Interviewer: What surface of the target does this binder cover?

Designer: A patch of helices and loops on an exonuclease domain-containing protein, where aromatic and aliphatic side chains lie beside charged ones. All structures and outcomes here are computed, not measured.

Interviewer: The target sequence is: MSRQIIVVDTETGGLGPNAPVLEIAAVNVETGEEFRVVPFVTAAQLSSCEPEALAINRFYERRVFADMLEDAEGNKNAFDWLRSMLDGNVFAGSNPAFDAPLIAKLLNGEPWHHRKLALESYAAGVLGLPLDELPGLNKVCEILGVENEDPHSALGDARATAECFRILRGMAEQNRAR

The starting minibinder, 72 residues long, is: MSKIQKLFVFQFVVYQSVREAFKPILDEMRESGSSEESIEAIKRLKRKIFERIVDKFLEAYLEIVEEEKRNQ

The two are predicted to dock like this:
Amino acid sequence: MSRQIIVVDTETGGLGPNAPVLEIAAVNVETGEEFRVVPFVTAAQLSSCEPEALAINRFYERRVFADMLEDAEGNKNAFDWLRSMLDGNVFAGSNPAFDAPLIAKLLNGEPWHHRKLALESYAAGVLGLPLDELPGLNKVCEILGVENEDPHSALGDARATAECFRILRGMAEQNRAR
Amino acid sequence: MSKIQKLFVFQFVVYQSVREAFKPILDEMRESGSSEESIEAIKRLKRKIFERIVDKFLEAYLEIVEEEKRNQ
């Protein structure tokens, strides 16, 4: 059975390794299945959030707090679902080096395949871009004509990333057929 | 803590207070055999209250952000 490609994106309360994860999304590139959760977090975790991070991910403007799970038991259920989605599959994303360690802490493990798929590197290879200036998600979307309808939301970015992978894979397949 | 961090924590406290107020009401209704329609009506009321709270905290957040811009 071939591995599926699961794009995962998070919005966090900061950039450090202990920053609270405020929003998680996943999109299966093959099936189109989507997952989104706003985990329950404690008052202490919220007090540690950086205002700049909340501004960037538009946490208040998007009303994300209204979607927060009611308790830690809800977290367990959501994380069990996310774990099952990732089990044996490829962890992919715009920058999975950032998101994967955070998800591994929440899941208490790494159920995914050990080789991760980063959009910026794959895009650079397929598009023939300079290796010393790998493109971020916004630049890849610009080049490919992909519209991110909800930028800096976990699901918006995950959807855009997944669409970029679909287009790039199609381009790579077309190149091989020549 | 910054004003935004205090607001964020206060919003959590308000949310938890509303959840704690509704939980025994919903539990009692289920225990006494209230109809699903009646239980759903109470859940809708809770959602409406949360939506108003979210709107008010967004308003406060935007006022803080605007005040901070003016004080640059």

In the binder's first helix, I4 rests against target P51. Does I4F make the association less stable?

Designer: Yes, it is predicted to be less stable. The ring cannot be placed reliably, so contacts offer no explanation.

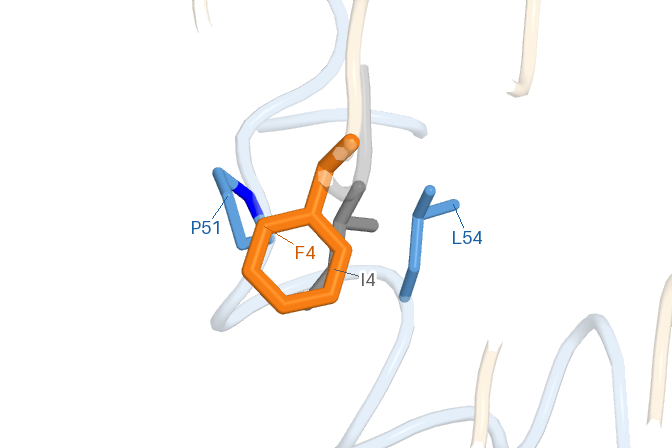
I4F near target P51 and L54, with the old side chain gray, the new one orange and target residues blue. Each close-up shows one of several predicted models, with close polar atoms joined by dashes; the text follows the consensus of the predictions, so the two can differ.

Interviewer: Binder Q5 touches target P51 and hydrogen-bonds to the backbone of S47 and C49. Is Q5F favourable or unfavourable?

Designer: Strongly unfavourable in the prediction. Its modelled position is uncertain, but phenylalanine's side chain cannot make those hydrogen bonds, which probably matters.

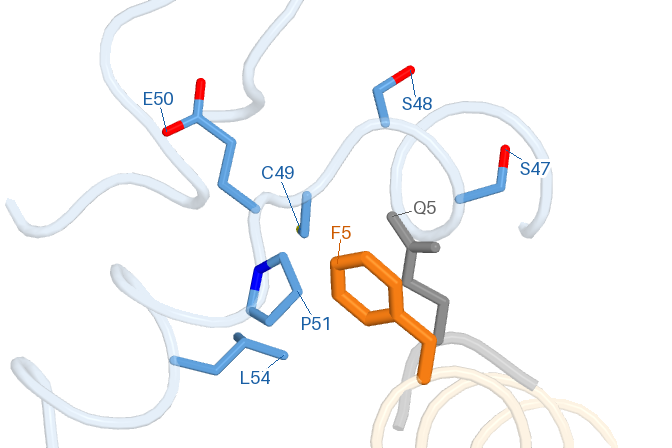
Q5F beside target S47, C49 and P51.

Interviewer: Binder F8 sits among target L46, C49, L54, F59, Y60 and F65, with a backbone hydrogen bond to Y60. Would F8L be an upgrade?

Designer: Yes, a large predicted upgrade, making this the best design so far. Leucine keeps those contacts except L46 and the hydrogen bond, while binder Q5 shifts its packing from target P51 to S47. A smaller, more flexible side chain may fit this hydrophobic pocket more easily.

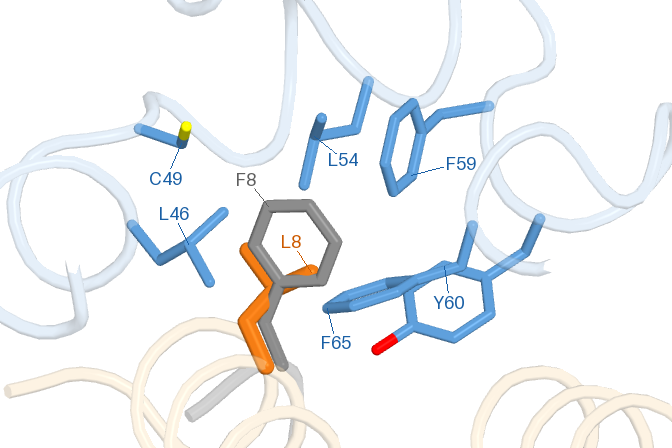
F8L among target L46, C49, L54, F59, Y60 and F65.

Interviewer: Further along that helix, Y15 lies against target F65 and A66. Does Y15V raise, lower or preserve binding?

Designer: It raises predicted binding and is carried forward. Valine touches only F65, and target Y60 now hydrogen-bonds to the backbone of binder L8 instead of to binder Q11. Less bulk may let the helix settle differently.

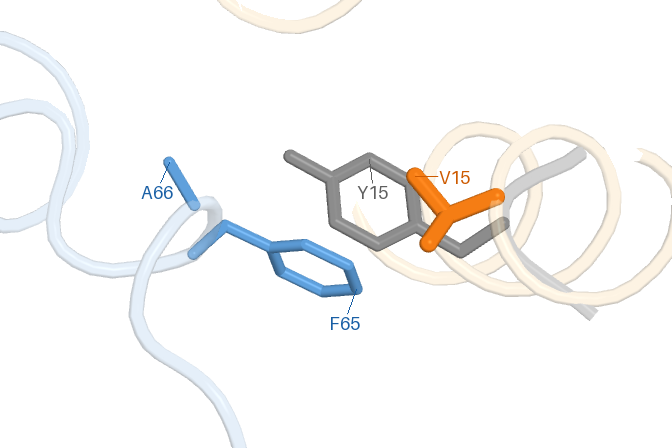
Y15V beside target F65 and A66.

Interviewer: In the binder's second helix, F50 has no consistent target contact. Does F50V destabilize the association?

Designer: No, the modelled association becomes more stable, so this substitution stays too. Valine meets target A66, and binder Q16 gains a hydrogen bond to the backbone of target E70. Removing the ring perhaps permits a closer approach.

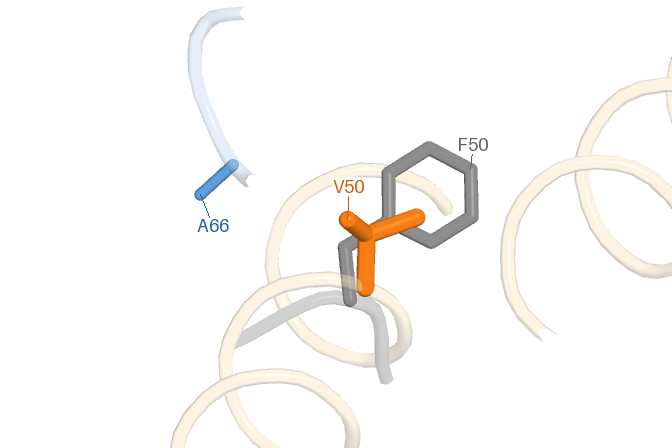
F50V next to target A66.

Interviewer: Binder R47 touches target A66, hydrogen-bonds to its backbone and forms a salt bridge with D67. Is R47V favourable or unfavourable?

Designer: Neither; it looks neutral in the prediction, and arginine stays. Valine makes no lasting target contact, so those interactions may barely repay the cost of taking charged groups out of water.

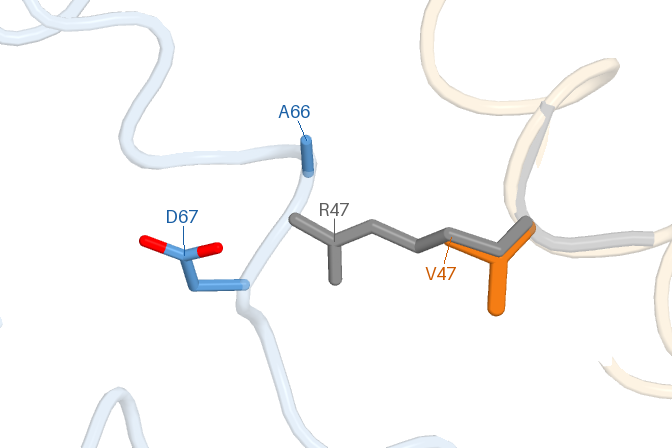
R47V near target A66 and D67.

Interviewer: Binder L8 now touches target L46, C49, L54, F59, Y60 and F65, with the backbone bond to Y60. Would reverting it, L8F, be an upgrade?

Designer: No, a predicted downgrade from the best design so far. Phenylalanine has the same partners, but binder I4 loses a backbone hydrogen bond to target Y60. Again, leucine seems to fit the pocket better.

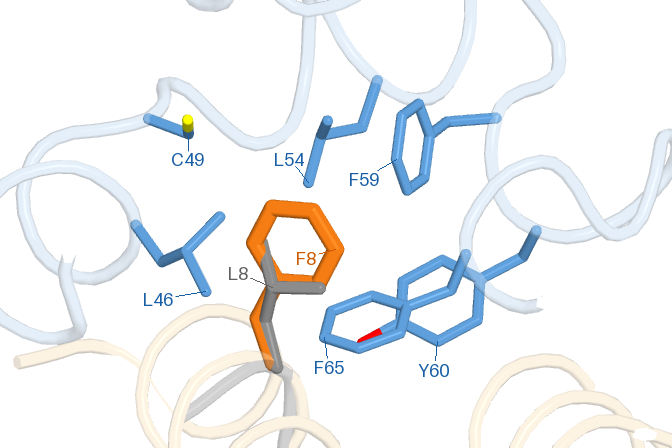
L8F among target L46, C49, L54, F59, Y60 and F65.

Interviewer: Y61, on the binder's second helix, leans on target Y60. What does Y61L do to binding?

Designer: It sharply lowers predicted binding. Leucine still reaches Y60, but binder L7 no longer does, and binder R47 stops packing against target A66. The aromatic ring may support the surrounding packing in a way leucine cannot.

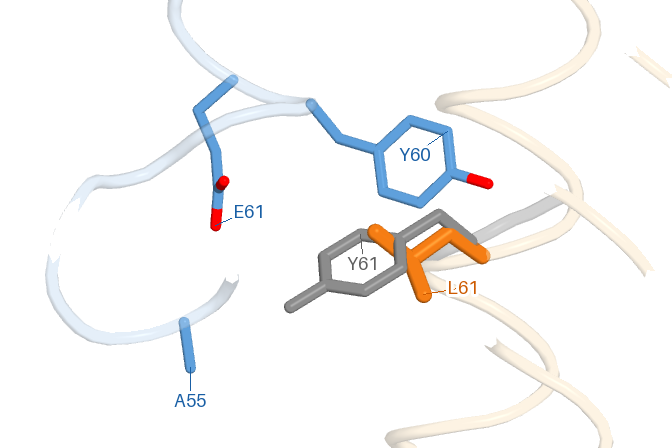
Y61L near target A55, Y60 and E61.

Interviewer: S34, in a binder loop, has no regular partner on the target. Does S34A make the association less stable?

Designer: No, computed stability is about the same, and serine stays. Alanine also lies away from the target, probably explaining the indifference.

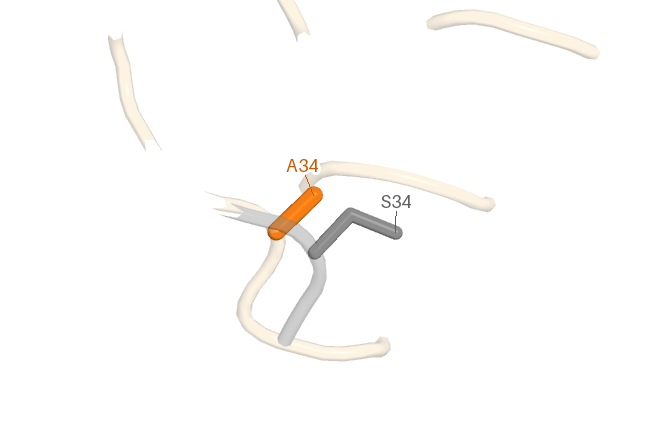
S34A, with no target residue close enough to show.

Interviewer: Q11, on the binder's first helix, contacts target F65. Is Q11F favourable or unfavourable?

Designer: Very unfavourable, by prediction. The ring only grazes F65, and binder I4, L7 and L8 lose their packing with target P51, Y60 and C49, respectively. Its bulk probably displaces the helix, despite the hydrophobic surroundings.

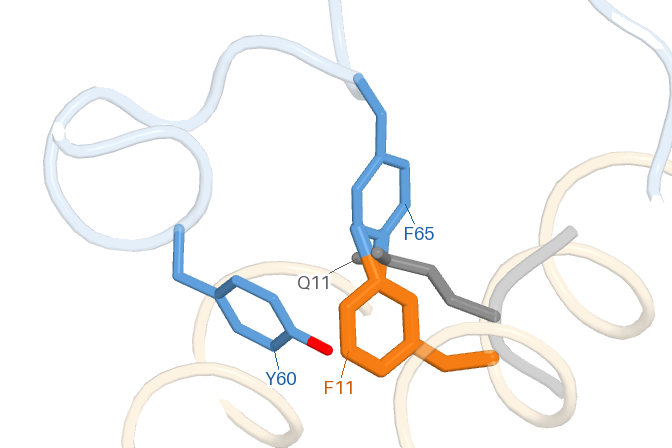
Q11F beside target Y60 and F65.

Interviewer: On the binder's second helix, V54 nestles against target R63, F65 and A66. Suppose someone swaps in V54W. Is that an upgrade?

Designer: No, a large predicted downgrade. Tryptophan reaches target F59, Y60, R63 and F65 but leaves A66. Binder Q11 regains its hydrogen bond to target Y60, while binder I4 and L8 lose their backbone bonds to it and binder Q5 leaves target P51. The large ring seems to disturb the neighbouring helix.

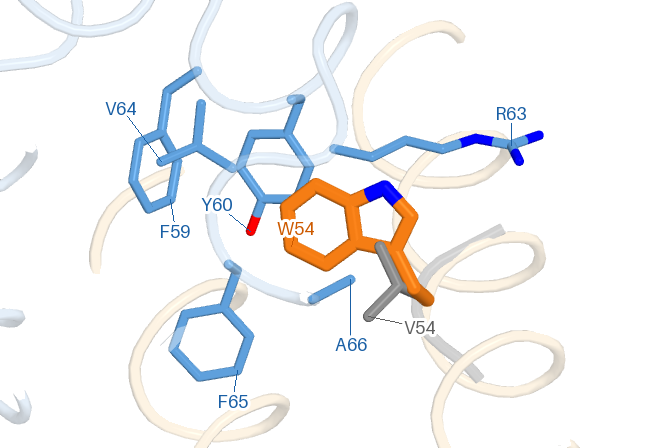
V54W among target F59, Y60, R63, F65 and A66.

Interviewer: K43, on that same second helix, makes no persistent target contact. Does K43E raise, lower or preserve binding?

Designer: It preserves predicted binding and is not adopted. Glutamate sits near the like-charged target E70, and binder R47 loses its packing against target A66. Water may screen the repulsion.

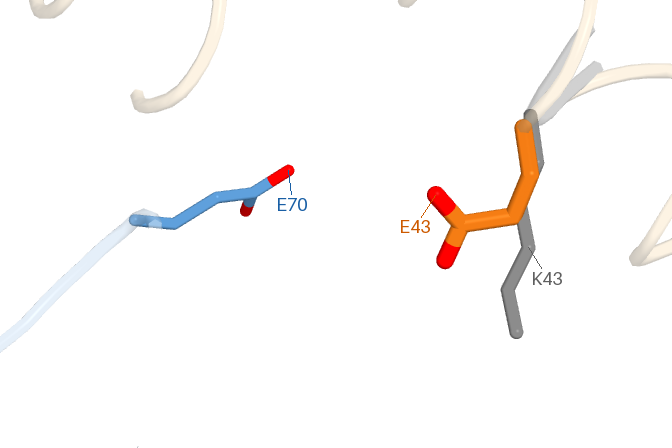
K43E near target E70.

Interviewer: Binder L58, also on the second helix, lies across target Y60 and E61. Does L58K destabilize the association?

Designer: No, modelled stability hardly changes, so leucine remains. Lysine keeps both contacts and hydrogen-bonds to the E61 backbone, while binder R47 loses its packing with target A66 and its salt bridge to D67. Lysine's hydrocarbon stem plausibly stands in for leucine.

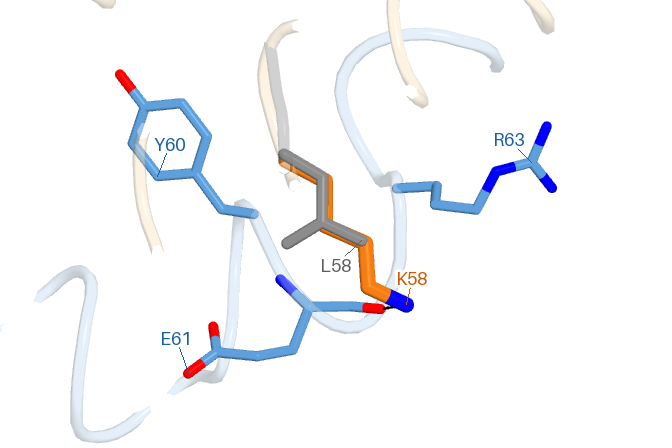
L58K beside target Y60, E61 and R63.

Interviewer: L7, in the binder's first helix, touches target Y60. Is L7P favourable or unfavourable?

Designer: The prediction is heavily unfavourable. Proline still touches Y60, and binder L58 gains target R63, but binder I4 and Q5 lose target P51, and binder L8 loses target C49. Proline lacks the backbone amide hydrogen a helix uses, so it likely distorts this stretch.

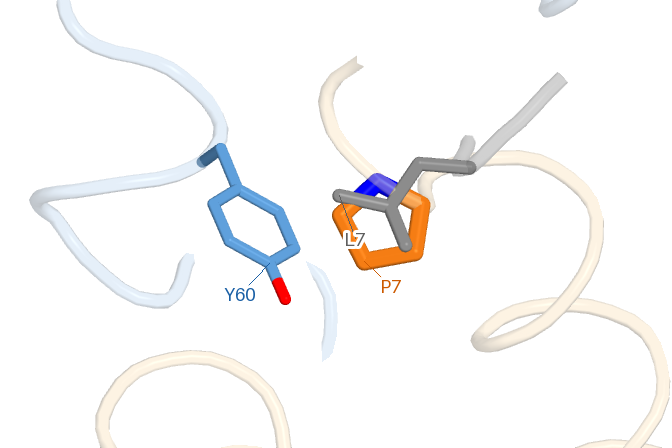
L7P next to target Y60.

Interviewer: With binder L58 against target Y60 and E61, would L58M be an upgrade?

Designer: No, more of a wash in the prediction, and it is not kept. Methionine holds Y60 but not E61, while binder D55 gains packing against target R63. As with lysine, a long side chain covering Y60 seems sufficient.

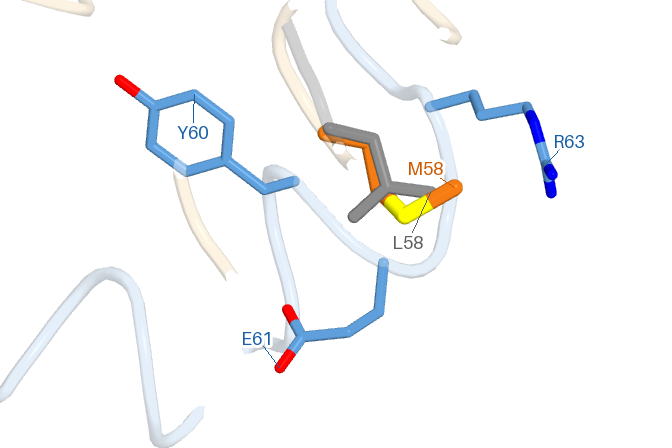
L58M beside target Y60, E61 and R63.

Interviewer: Binder V54 still contacts target R63, F65 and A66. Does V54E raise, lower or preserve binding?

Designer: It lowers expected binding. Glutamate keeps F65 and A66 but forms no salt bridge with R63. Binder Q11 gains packing and a hydrogen bond with target Y60, yet binder I4 and Q16 lose their hydrogen bonds, and binder R47 its packing. Taken with tryptophan, this suggests the site prefers something compact and nonpolar.

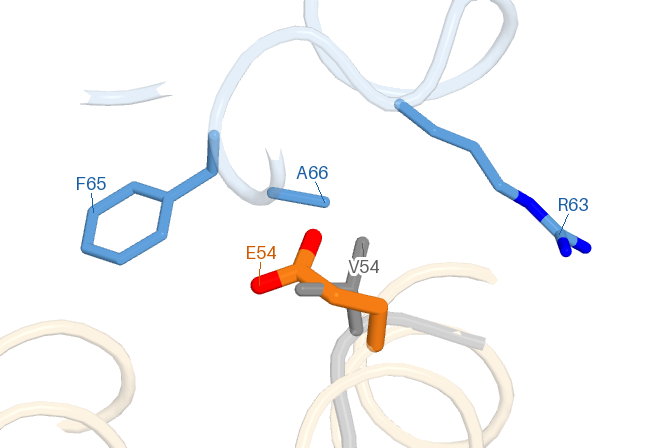
V54E near target R63, F65 and A66.

Interviewer: Which variant is best overall?

Designer: The one combining F8L, Y15V and F50V, which has a confidently modelled interface and is predicted to bind far better than the start: MSKIQKLLVFQFVVVQSVREAFKPILDEMRESGSSEESIEAIKRLKRKIVERIVDKFLEAYLEIVEEEKRNQ

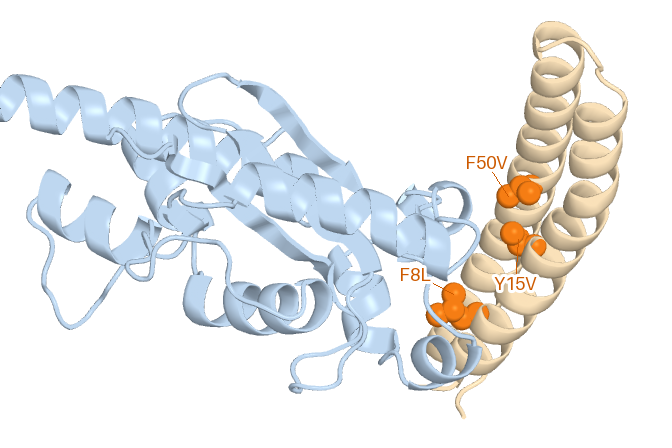
The final complex, with the target pale blue, the binder pale orange and side chains changed from the start as orange spheres.

Interviewer: So what does this target want from a binder?

Designer: The predictions favour modestly sized hydrophobic side chains: leucine at binder position 8, in the pocket beside target F59 and Y60, and valines at binder positions 15, 50 and 54, around target F65 and A66. They also favour keeping binder Q5 for hydrogen bonds to the target backbone, binder I4 against target P51, and binder L7 and Y61 against target Y60. Binder F12 covers another hydrophobic patch, and binder R19, K46 and D55 form salt bridges, though no variant tests these.

Binder positions 34, 43, 47 and 58 tolerate the substitutions tried. The predictions argue against phenylalanine at 4, 5, 8 or 11, proline at 7, tryptophan or glutamate at 54, and trading the ring at 61 for leucine.